Antibody Fv variants against quinol monooxygenase YgiN

Target, YgiN from Pseudomonadota (residues unprefixed): MITRYAMFEGRLKDGKTQAFRDGIRDRLVPILKTFDGVLEVSIAFTNERDEGAPDLPLILAVSYPDVDTMRAALASPAREHAIEVTGEIFAECFDGHIHHHVTERTAYPV

Starting Fv (heavy chain H: and light chain L:, each numbered sequentially): VH: QVQLVQSGAEVKKPGSSVKVSCKASGYGVQYSIISWVRQAPGQGLEWIGGIALFFEITNYNAKFQGRVTITVDKSTTTAYMELSSLRSEDTAVYFCARMRLGSLDDKGHVWGQGTTVTVSS VL: DIQMTQSPSSLSASVGDRVTITCKASQSVGSYLAWYQQKPGKAPKFLIYAASNRASGVPDRFSGSGSGTDFTLTISSLQPEDFATYFCQQIKYMPTTFGQGTKLEIK

Structure prediction before any mutation:
Amino acid sequence: MITRYAMFEGRLKDGKTQAFRDGIRDRLVPILKTFDGVLEVSIAFTNERDEGAPDLPLILAVSYPDVDTMRAALASPAREHAIEVTGEIFAECFDGHIHHHVTERTAYPV
Amino acid sequence: QVQLVQSGAEVKKPGSSVKVSCKASGYGVQYSIISWVRQAPGQGLEWIGGIALFFEITNYNAKFQGRVTITVDKSTTTAYMELSSLRSEDTAVYFCARMRLGSLDDKGHVWGQGTTVTVSS
Amino acid sequence: DIQMTQSPSSLSASVGDRVTITCKASQSVGSYLAWYQQKPGKAPKFLIYAASNRASGVPDRFSGSGSGTDFTLTISSLQPEDFATYFCQQIKYMPTTFGQGTKLEIK
Repeated sequence: MITRYAMFEGRLKDGKTQAFRDGIRDRLVPILKTFDGVLEVSIAFTNERDEGAPDLPLILAVSYPDVDTMRAALASPAREHAIEVTGEIFAECFDGHIHHHVTERTAYPV
Repeated sequence: QVQLVQSGAEVKKPGSSVKVSCKASGYGVQYSIISWVRQAPGQGLEWIGGIALFFEITNYNAKFQGRVTITVDKSTTTAYMELSSLRSEDTAVYFCARMRLGSLDDKGHVWGQGTTVTVSS
Repeated sequence: DIQMTQSPSSLSASVGDRVTITCKASQSVGSYLAWYQQKPGKAPKFLIYAASNRASGVPDRFSGSGSGTDFTLTISSLQPEDFATYFCQQIKYMPTTFGQGTKLEIK
């Protein structure tokens, strides 16, 4: 399974934590779920980090069956819609940038 | 209100390049995607590509890949489209536009006034 | 690429007429379909989004319908300012593509 992680590195604007989390959950996630061939969308809001660790208010993951499916989704109008909504959320709530890591992900259920 | 103002008309020779500017103004426009669309005389509209102004992420029509470069100057909120190796069939009006691609709930799009590019020998 | 085919290519009509323009997609685009009006020497003007919703400031005489592959723009009572070229656009797939246009002329 191919999982593309987006690390939102930076700082939430004062008083904007809930608006940020609501924007991600209510505006961005629904768009990501419309990507053709997407298997899973997950979000992780950071509550704690180790001393000296990068400030990552959000770790977002989108999973695909293979690289070709991921690349097709990233070239689609749905991705452009997601980019615009993310920019609007940044304008209101967040000062930072996004790093991406394309991974081979394996889960081990217990 | 959002406005898009483009650079002036250009006359070019085959084999040269053209660079058209699109200055965006208005509330929140710096987070938009600006598309480039052209229209040859008496023809329909053809999408060239676009750029997300804030993230500087580009997307190109494969037809133009290798000949087109879309950039942004974030300090002036100005998008640029450069088309190289010009041919006579590149003669067209070139528009920039804020289009909400992939959205069903977008009510408003904004177009620049257009830039005429004439390619003649 | 998704082909967008408009019919007719041109149309002559009189003020007060009801006009219907069709747009067919080469594969389903759902409701990801827009309509534009364009007058000579001007940028396109956005008319209809999501196949059937009027953009802000668009008169009630303009309506859109359809989904999937077959779409219709209707002008219920033609006005002098409506003589223009009309384009459909699909926004479901990249590259986004436009119909070839329908030129609406005064009779």

All structures are modelled, and every statement about binding is a prediction drawn from them, not a measurement.

1. Mutating H:serine 32 to phenylalanine is expected to enhance affinity. In CDR-H1, the serine has no lasting target contact and the ring only grazes Glu84. However, Glu84 gains a backbone hydrogen bond from H:Ile33 and a salt bridge from H:Arg98, so the ring may help by settling its neighbours. This variant becomes the template.

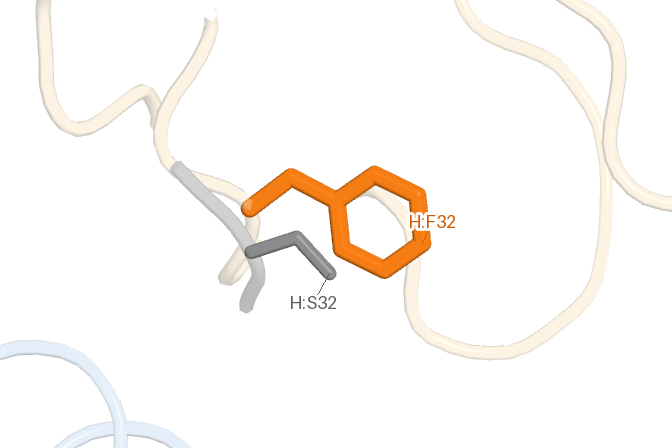
H:serine 32 to phenylalanine, with the old side chain gray and the new orange; target residues, blue in close-ups, are too distant to appear here. These views use one predicted model apiece and draw its polar contacts as dashes; a bond that most other predictions lack is treated as absent in the text.

2. Together, H:phenylalanine 32 to leucine, H:histidine 109 to asparagine and L:methionine 94 to leucine are expected to reduce affinity. H:Leu32 still grazes Glu84, H:Asn109 stays off the target, and L:Leu94 keeps Ser76 and Pro77. H:Leu101 loses its packing against Glu80, but the contacts single out no mutation.

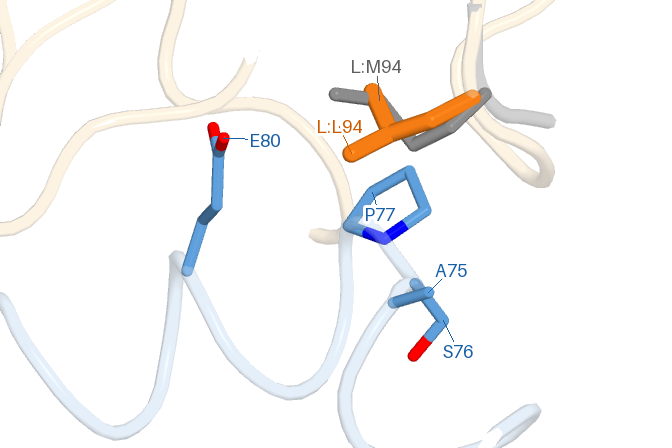
L:methionine 94 to leucine, with target Ala75, Ser76, Pro77 and Glu80.

3. With H:isoleucine 33 to leucine, predicted affinity is about unchanged. Leucine gives up Ile83 but keeps Glu80, Glu84 and the backbone hydrogen bond, suggesting that this position need not reach Ile83. The template keeps isoleucine.

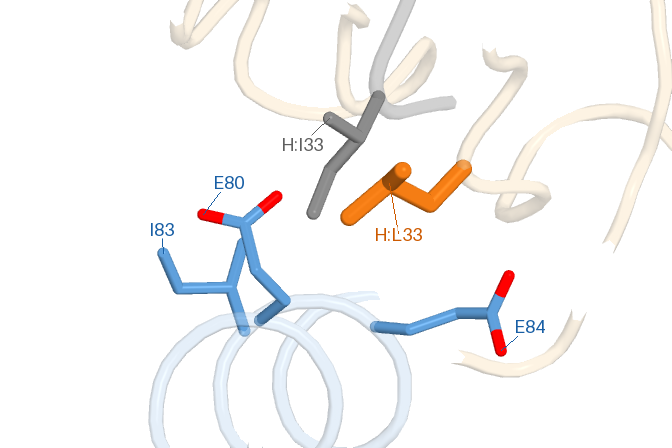
H:isoleucine 33 to leucine, with target Glu80, Ile83 and Glu84.

4. Combining H:isoleucine 33 to valine, L:isoleucine 91 to valine and L:methionine 94 to phenylalanine is expected to enhance affinity. H:Val33 drops Ile83 but holds both glutamates, while L:Val91 still only brushes Pro77. In CDR-L3, L:Phe94 adds Glu80 to the methionine's Ser76 and Pro77. A flat ring plausibly suits the proline and the glutamate's methylene groups, though this variant alone cannot apportion credit. All three mutations enter the template.

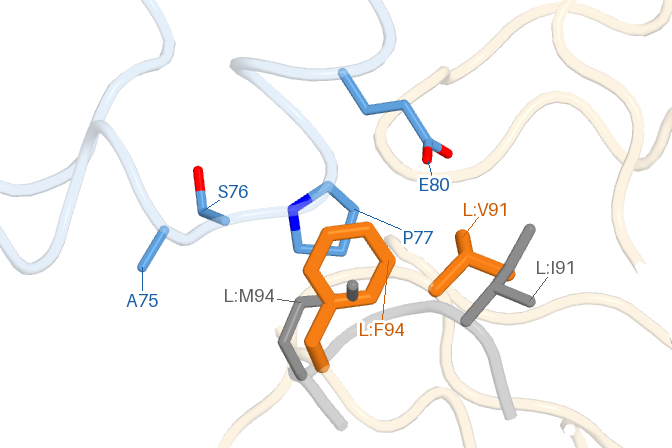
L:methionine 94 to phenylalanine and L:isoleucine 91 to valine, with target Ala75, Ser76, Pro77 and Glu80.

5. H:valine 33 to tyrosine, L:lysine 92 to histidine and L:phenylalanine 94 to tyrosine are expected to reduce affinity sharply. The lysine's salt bridge to Asp36 becomes a hydrogen bond. L:Tyr94 hydrogen-bonds to Glu80 while H:Asn59 stops doing so, and H:Tyr33 adds bulk without new partners. Lost charge pairing and crowding around Glu80 are both possible causes.

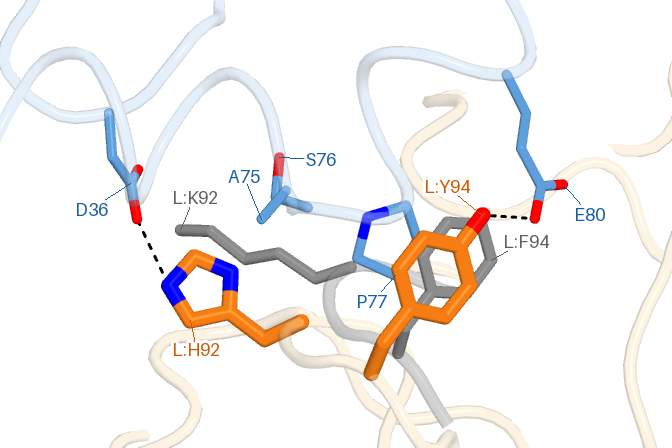
L:phenylalanine 94 to tyrosine and L:lysine 92 to histidine, with target Asp36, Ser76, Pro77 and Glu80.

6. For H:phenylalanine 32 to histidine, H:phenylalanine 55 to glutamine and H:serine 103 to tyrosine, a large reduction in affinity is expected. In CDR-H2, H:Phe55 covers a largely nonpolar helical patch of Ile83, Thr86, Gly87 and Phe90. Glutamine keeps only Ile83, hydrogen-bonding to its backbone. Uncovering the patch probably outweighs the contacts H:His32 and H:Tyr103 make with Glu84.

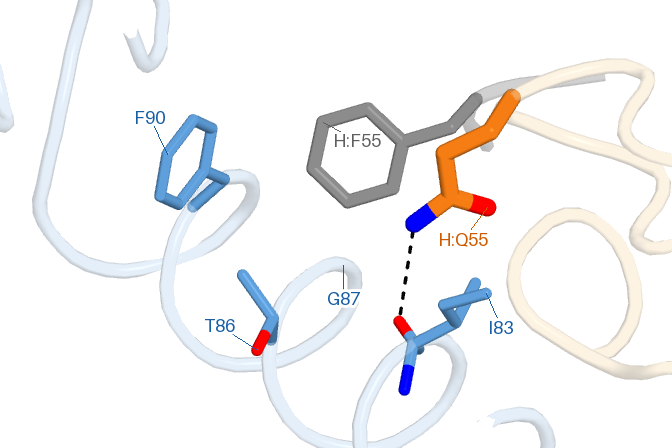
H:phenylalanine 55 to glutamine, with target Ile83, Thr86, Gly87 and Phe90.

7. Changing L:phenylalanine 94 to methionine is expected to reduce affinity greatly. Methionine reaches the same residues plus Ala75, but H:Asn59 loses its bond to Glu80 and H:Phe54 leaves Gly87 and Ala91. This reversion isolates the ring's value in the template: its rigidity may support the pose better than a flexible chain does.

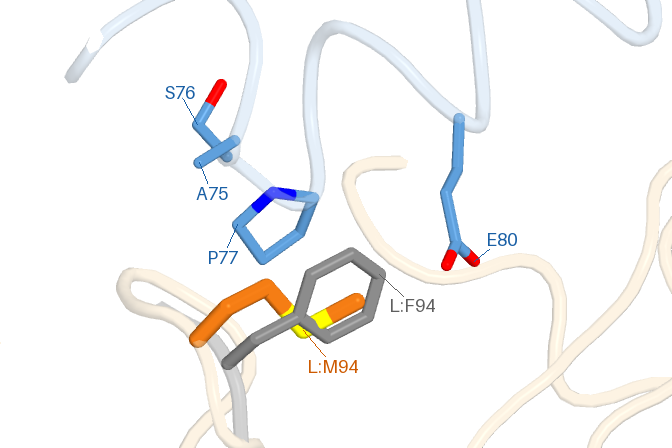
L:phenylalanine 94 to methionine, with target Ala75, Ser76, Pro77 and Glu80.

8. The mutation H:alanine 52 to proline is expected to reduce affinity. Proline rests against Ile83, which alanine only skims, and H:Arg98 gains a salt bridge to Glu88, but H:Phe54 loses Ala91. Proline's restricted backbone may distort CDR-H2 enough to offset the gains.

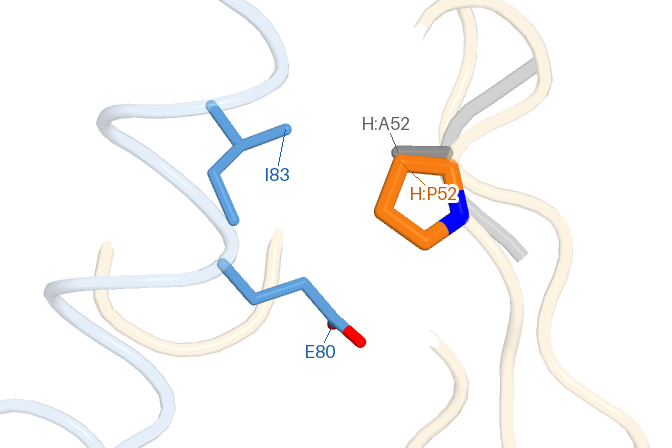
H:alanine 52 to proline, with target Glu80 and Ile83.

9. With H:serine 103 to aspartate, affinity is expected to fall. The CDR-H3 serine lies against His81, whereas aspartate finds no stable partner, and the H:Asn59 bond to Glu80 disappears. A carboxylate may be repelled by a helix bearing Glu80, Glu84 and Glu88.

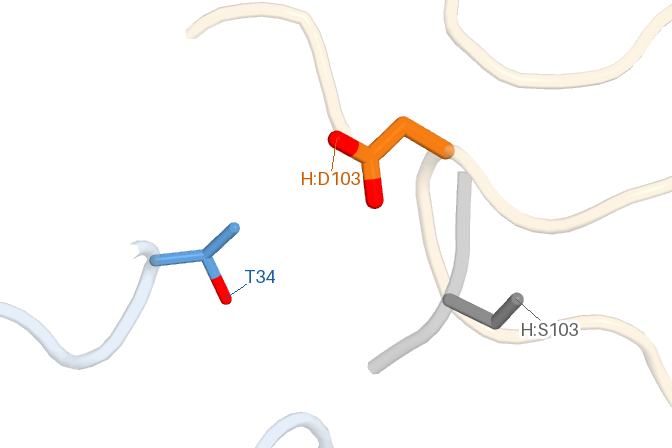
H:serine 103 to aspartate, with the old binder laid onto the new pose and target Thr34 drawn.

10. Mutating H:glutamine 30 to leucine is expected to reduce affinity. Glutamine's marginal contact with Ala91 vanishes, and H:Phe54 leaves Gly87 and Ala91, although H:Tyr31 picks up Ala91. The cost may therefore be indirect, arising from a shift in nearby aromatic packing.

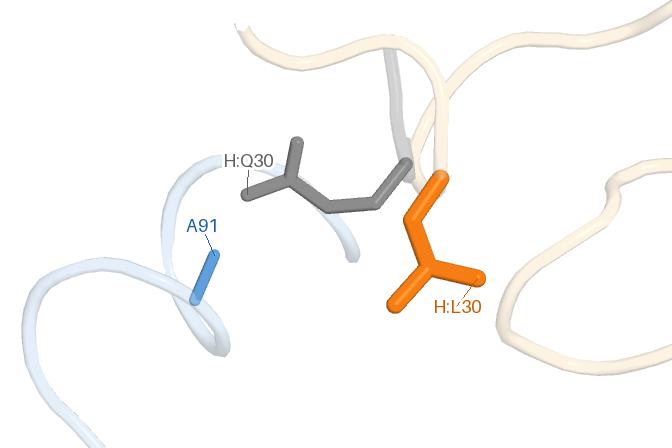
H:glutamine 30 to leucine, with target Ala91.

11. H:phenylalanine 32 to leucine, H:methionine 99 to isoleucine and H:histidine 109 to asparagine leave expected affinity roughly level. None changes its own contacts, but H:Leu101 gains Pro77 and His81, and H:Leu104 gains Pro30. That packing may offset the lost links from H:Asn59 to Glu80, H:Arg100 to Glu84 and H:Ser103 to His81. Variant 4 remains the template.

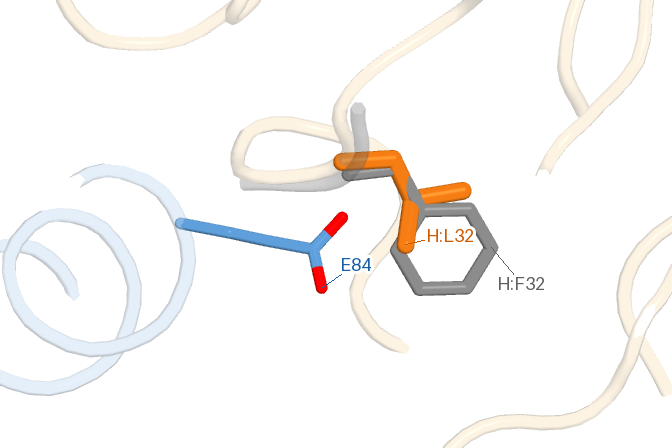
H:phenylalanine 32 to leucine, with target Glu84.

12. Combining H:phenylalanine 55 to tyrosine, H:arginine 100 to histidine and L:tyrosine 32 to tryptophan is expected to reduce affinity steeply. H:Tyr55 retains only Ile83, suggesting that the patch accommodates a hydroxyl poorly, and H:His100 forfeits the salt bridge to Glu84. Either loss could outweigh the closer fit of L:Trp32 against Thr34.

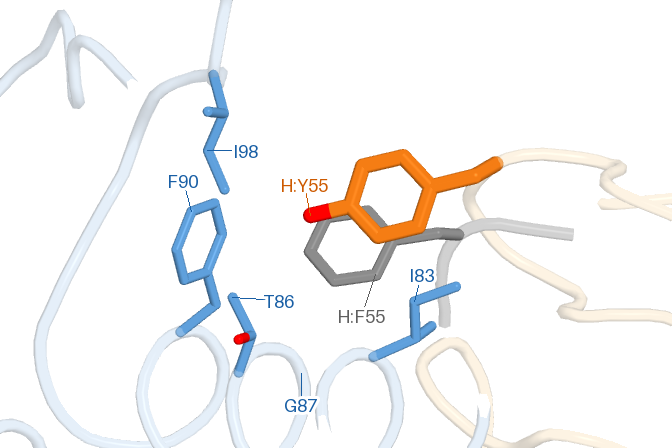
H:phenylalanine 55 to tyrosine, with target Ile83, Thr86, Gly87, Phe90 and Ile98.

13. With H:tyrosine 31 to arginine, H:valine 33 to histidine and L:tyrosine 93 to phenylalanine, much lower affinity is expected. H:Arg31 keeps Gly87 and Glu88 and adds Ala91 but forms no salt bridge. H:His33 hydrogen-bonds to Glu80 yet loses packing against Glu84, and L:Phe93 lacks the tyrosine's hydrogen bond to Asp36. The new polar groups may not repay the cost of shedding water.

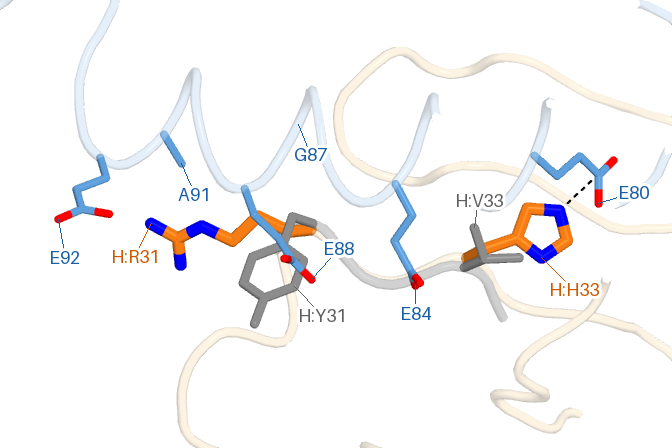
H:tyrosine 31 to arginine and H:valine 33 to histidine, with target Glu80, Glu84, Gly87, Glu88 and Ala91.

14. Together, H:phenylalanine 32 to lysine, H:arginine 100 to proline and H:glycine 108 to aspartate are expected to reduce affinity. H:Lys32 lies against Glu84 without pairing charges, while H:Pro100 and H:Asp108 make no lasting target contact. Losing the arginine's salt bridge may contribute, although variant 11 tolerates that loss; proline could also reshape CDR-H3.

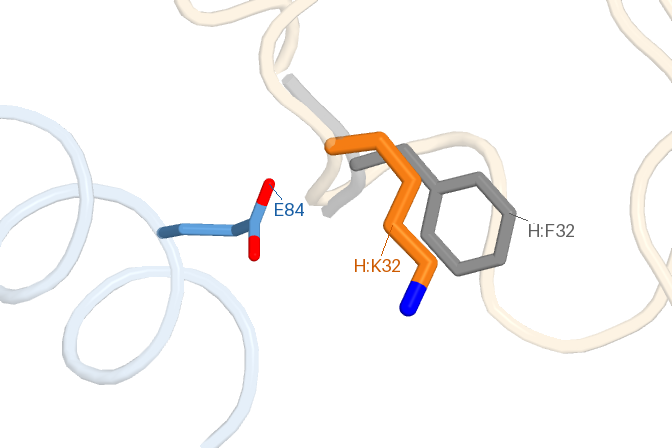
H:phenylalanine 32 to lysine, with target Glu84.

15. H:tyrosine 31 to asparagine, H:phenylalanine 55 to glutamate and L:tyrosine 93 to threonine are expected to reduce affinity greatly. H:Asn31 adds a hydrogen bond to the Gly87 backbone, but H:Glu55 holds only Ile83 and L:Thr93 loses Asp36. A charged group seems ill suited to the nonpolar patch, though its effect is not isolated.

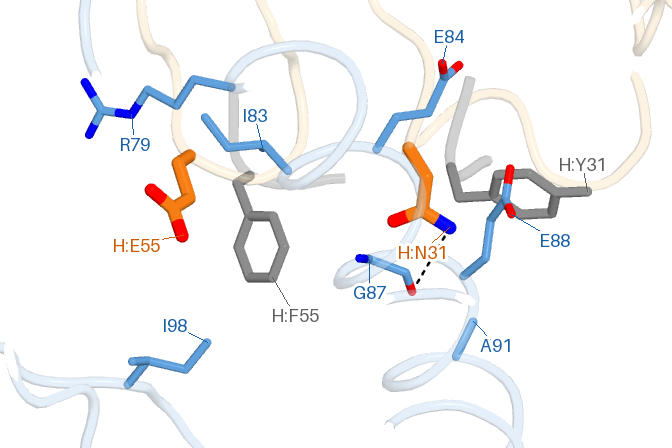
H:tyrosine 31 to asparagine and H:phenylalanine 55 to glutamate, with target Ile83, Glu84, Gly87, Glu88 and Ala91.

16. For H:alanine 52 to valine, H:leucine 101 to arginine and L:tyrosine 93 to glycine, a large reduction in affinity is expected. In the template, H:Ala52 skims Ile83, H:Leu101 brushes Pro77, Glu80 and His81, and L:Tyr93 bonds to Asp36. The variant cannot be placed reliably on the target, so contacts cannot explain the result.

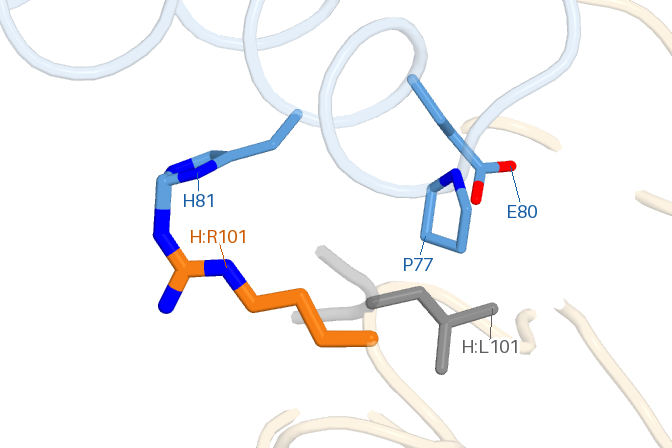
H:leucine 101 to arginine, with target Pro77, Glu80 and His81.

Variant 4 is the best overall, with a confidently modelled interface and much higher predicted affinity than the start. It carries H:Phe32, H:Val33, L:Val91 and L:Phe94.

Final Fv: VH: QVQLVQSGAEVKKPGSSVKVSCKASGYGVQYFVISWVRQAPGQGLEWIGGIALFFEITNYNAKFQGRVTITVDKSTTTAYMELSSLRSEDTAVYFCARMRLGSLDDKGHVWGQGTTVTVSS VL: DIQMTQSPSSLSASVGDRVTITCKASQSVGSYLAWYQQKPGKAPKFLIYAASNRASGVPDRFSGSGSGTDFTLTISSLQPEDFATYFCQQVKYFPTTFGQGTKLEIK

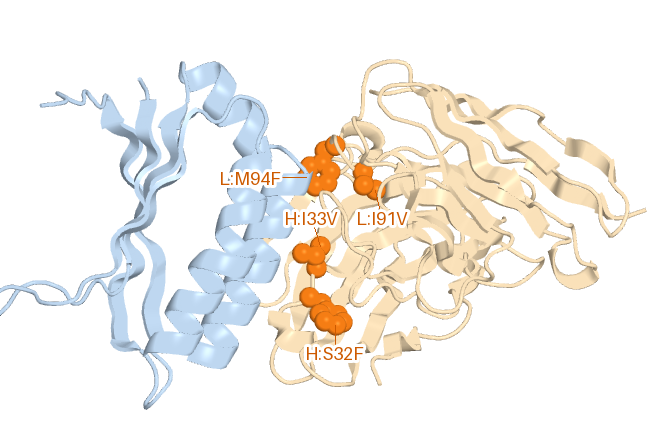
The final complex, with the target pale blue, the binder pale orange and side chains that differ from the start as orange spheres.

The predictions favor phenylalanine at both ends of the bound helix: L:Phe94 over Ser76, Pro77 and Glu80, and H:Phe54 and H:Phe55 over the patch from Ile83 to Ala91. Between them, they favor an aliphatic residue such as H:Val33, with its backbone bonded to Glu84 and H:Phe32 beside it. Positive charge suits the acidic residues, with H:Arg98 and H:Arg100 at Glu84, and L:Lys92 joined by the hydrogen-bonding L:Tyr93 at Asp36.

Single mutations argue against L:Met94, H:Pro52, H:Asp103 and H:Leu30. Polar replacements for H:Phe55, polar rings in place of H:Val33, and removal of H:Arg100 or the Asp36 partners also look unfavorable, though that evidence comes only from combined mutations.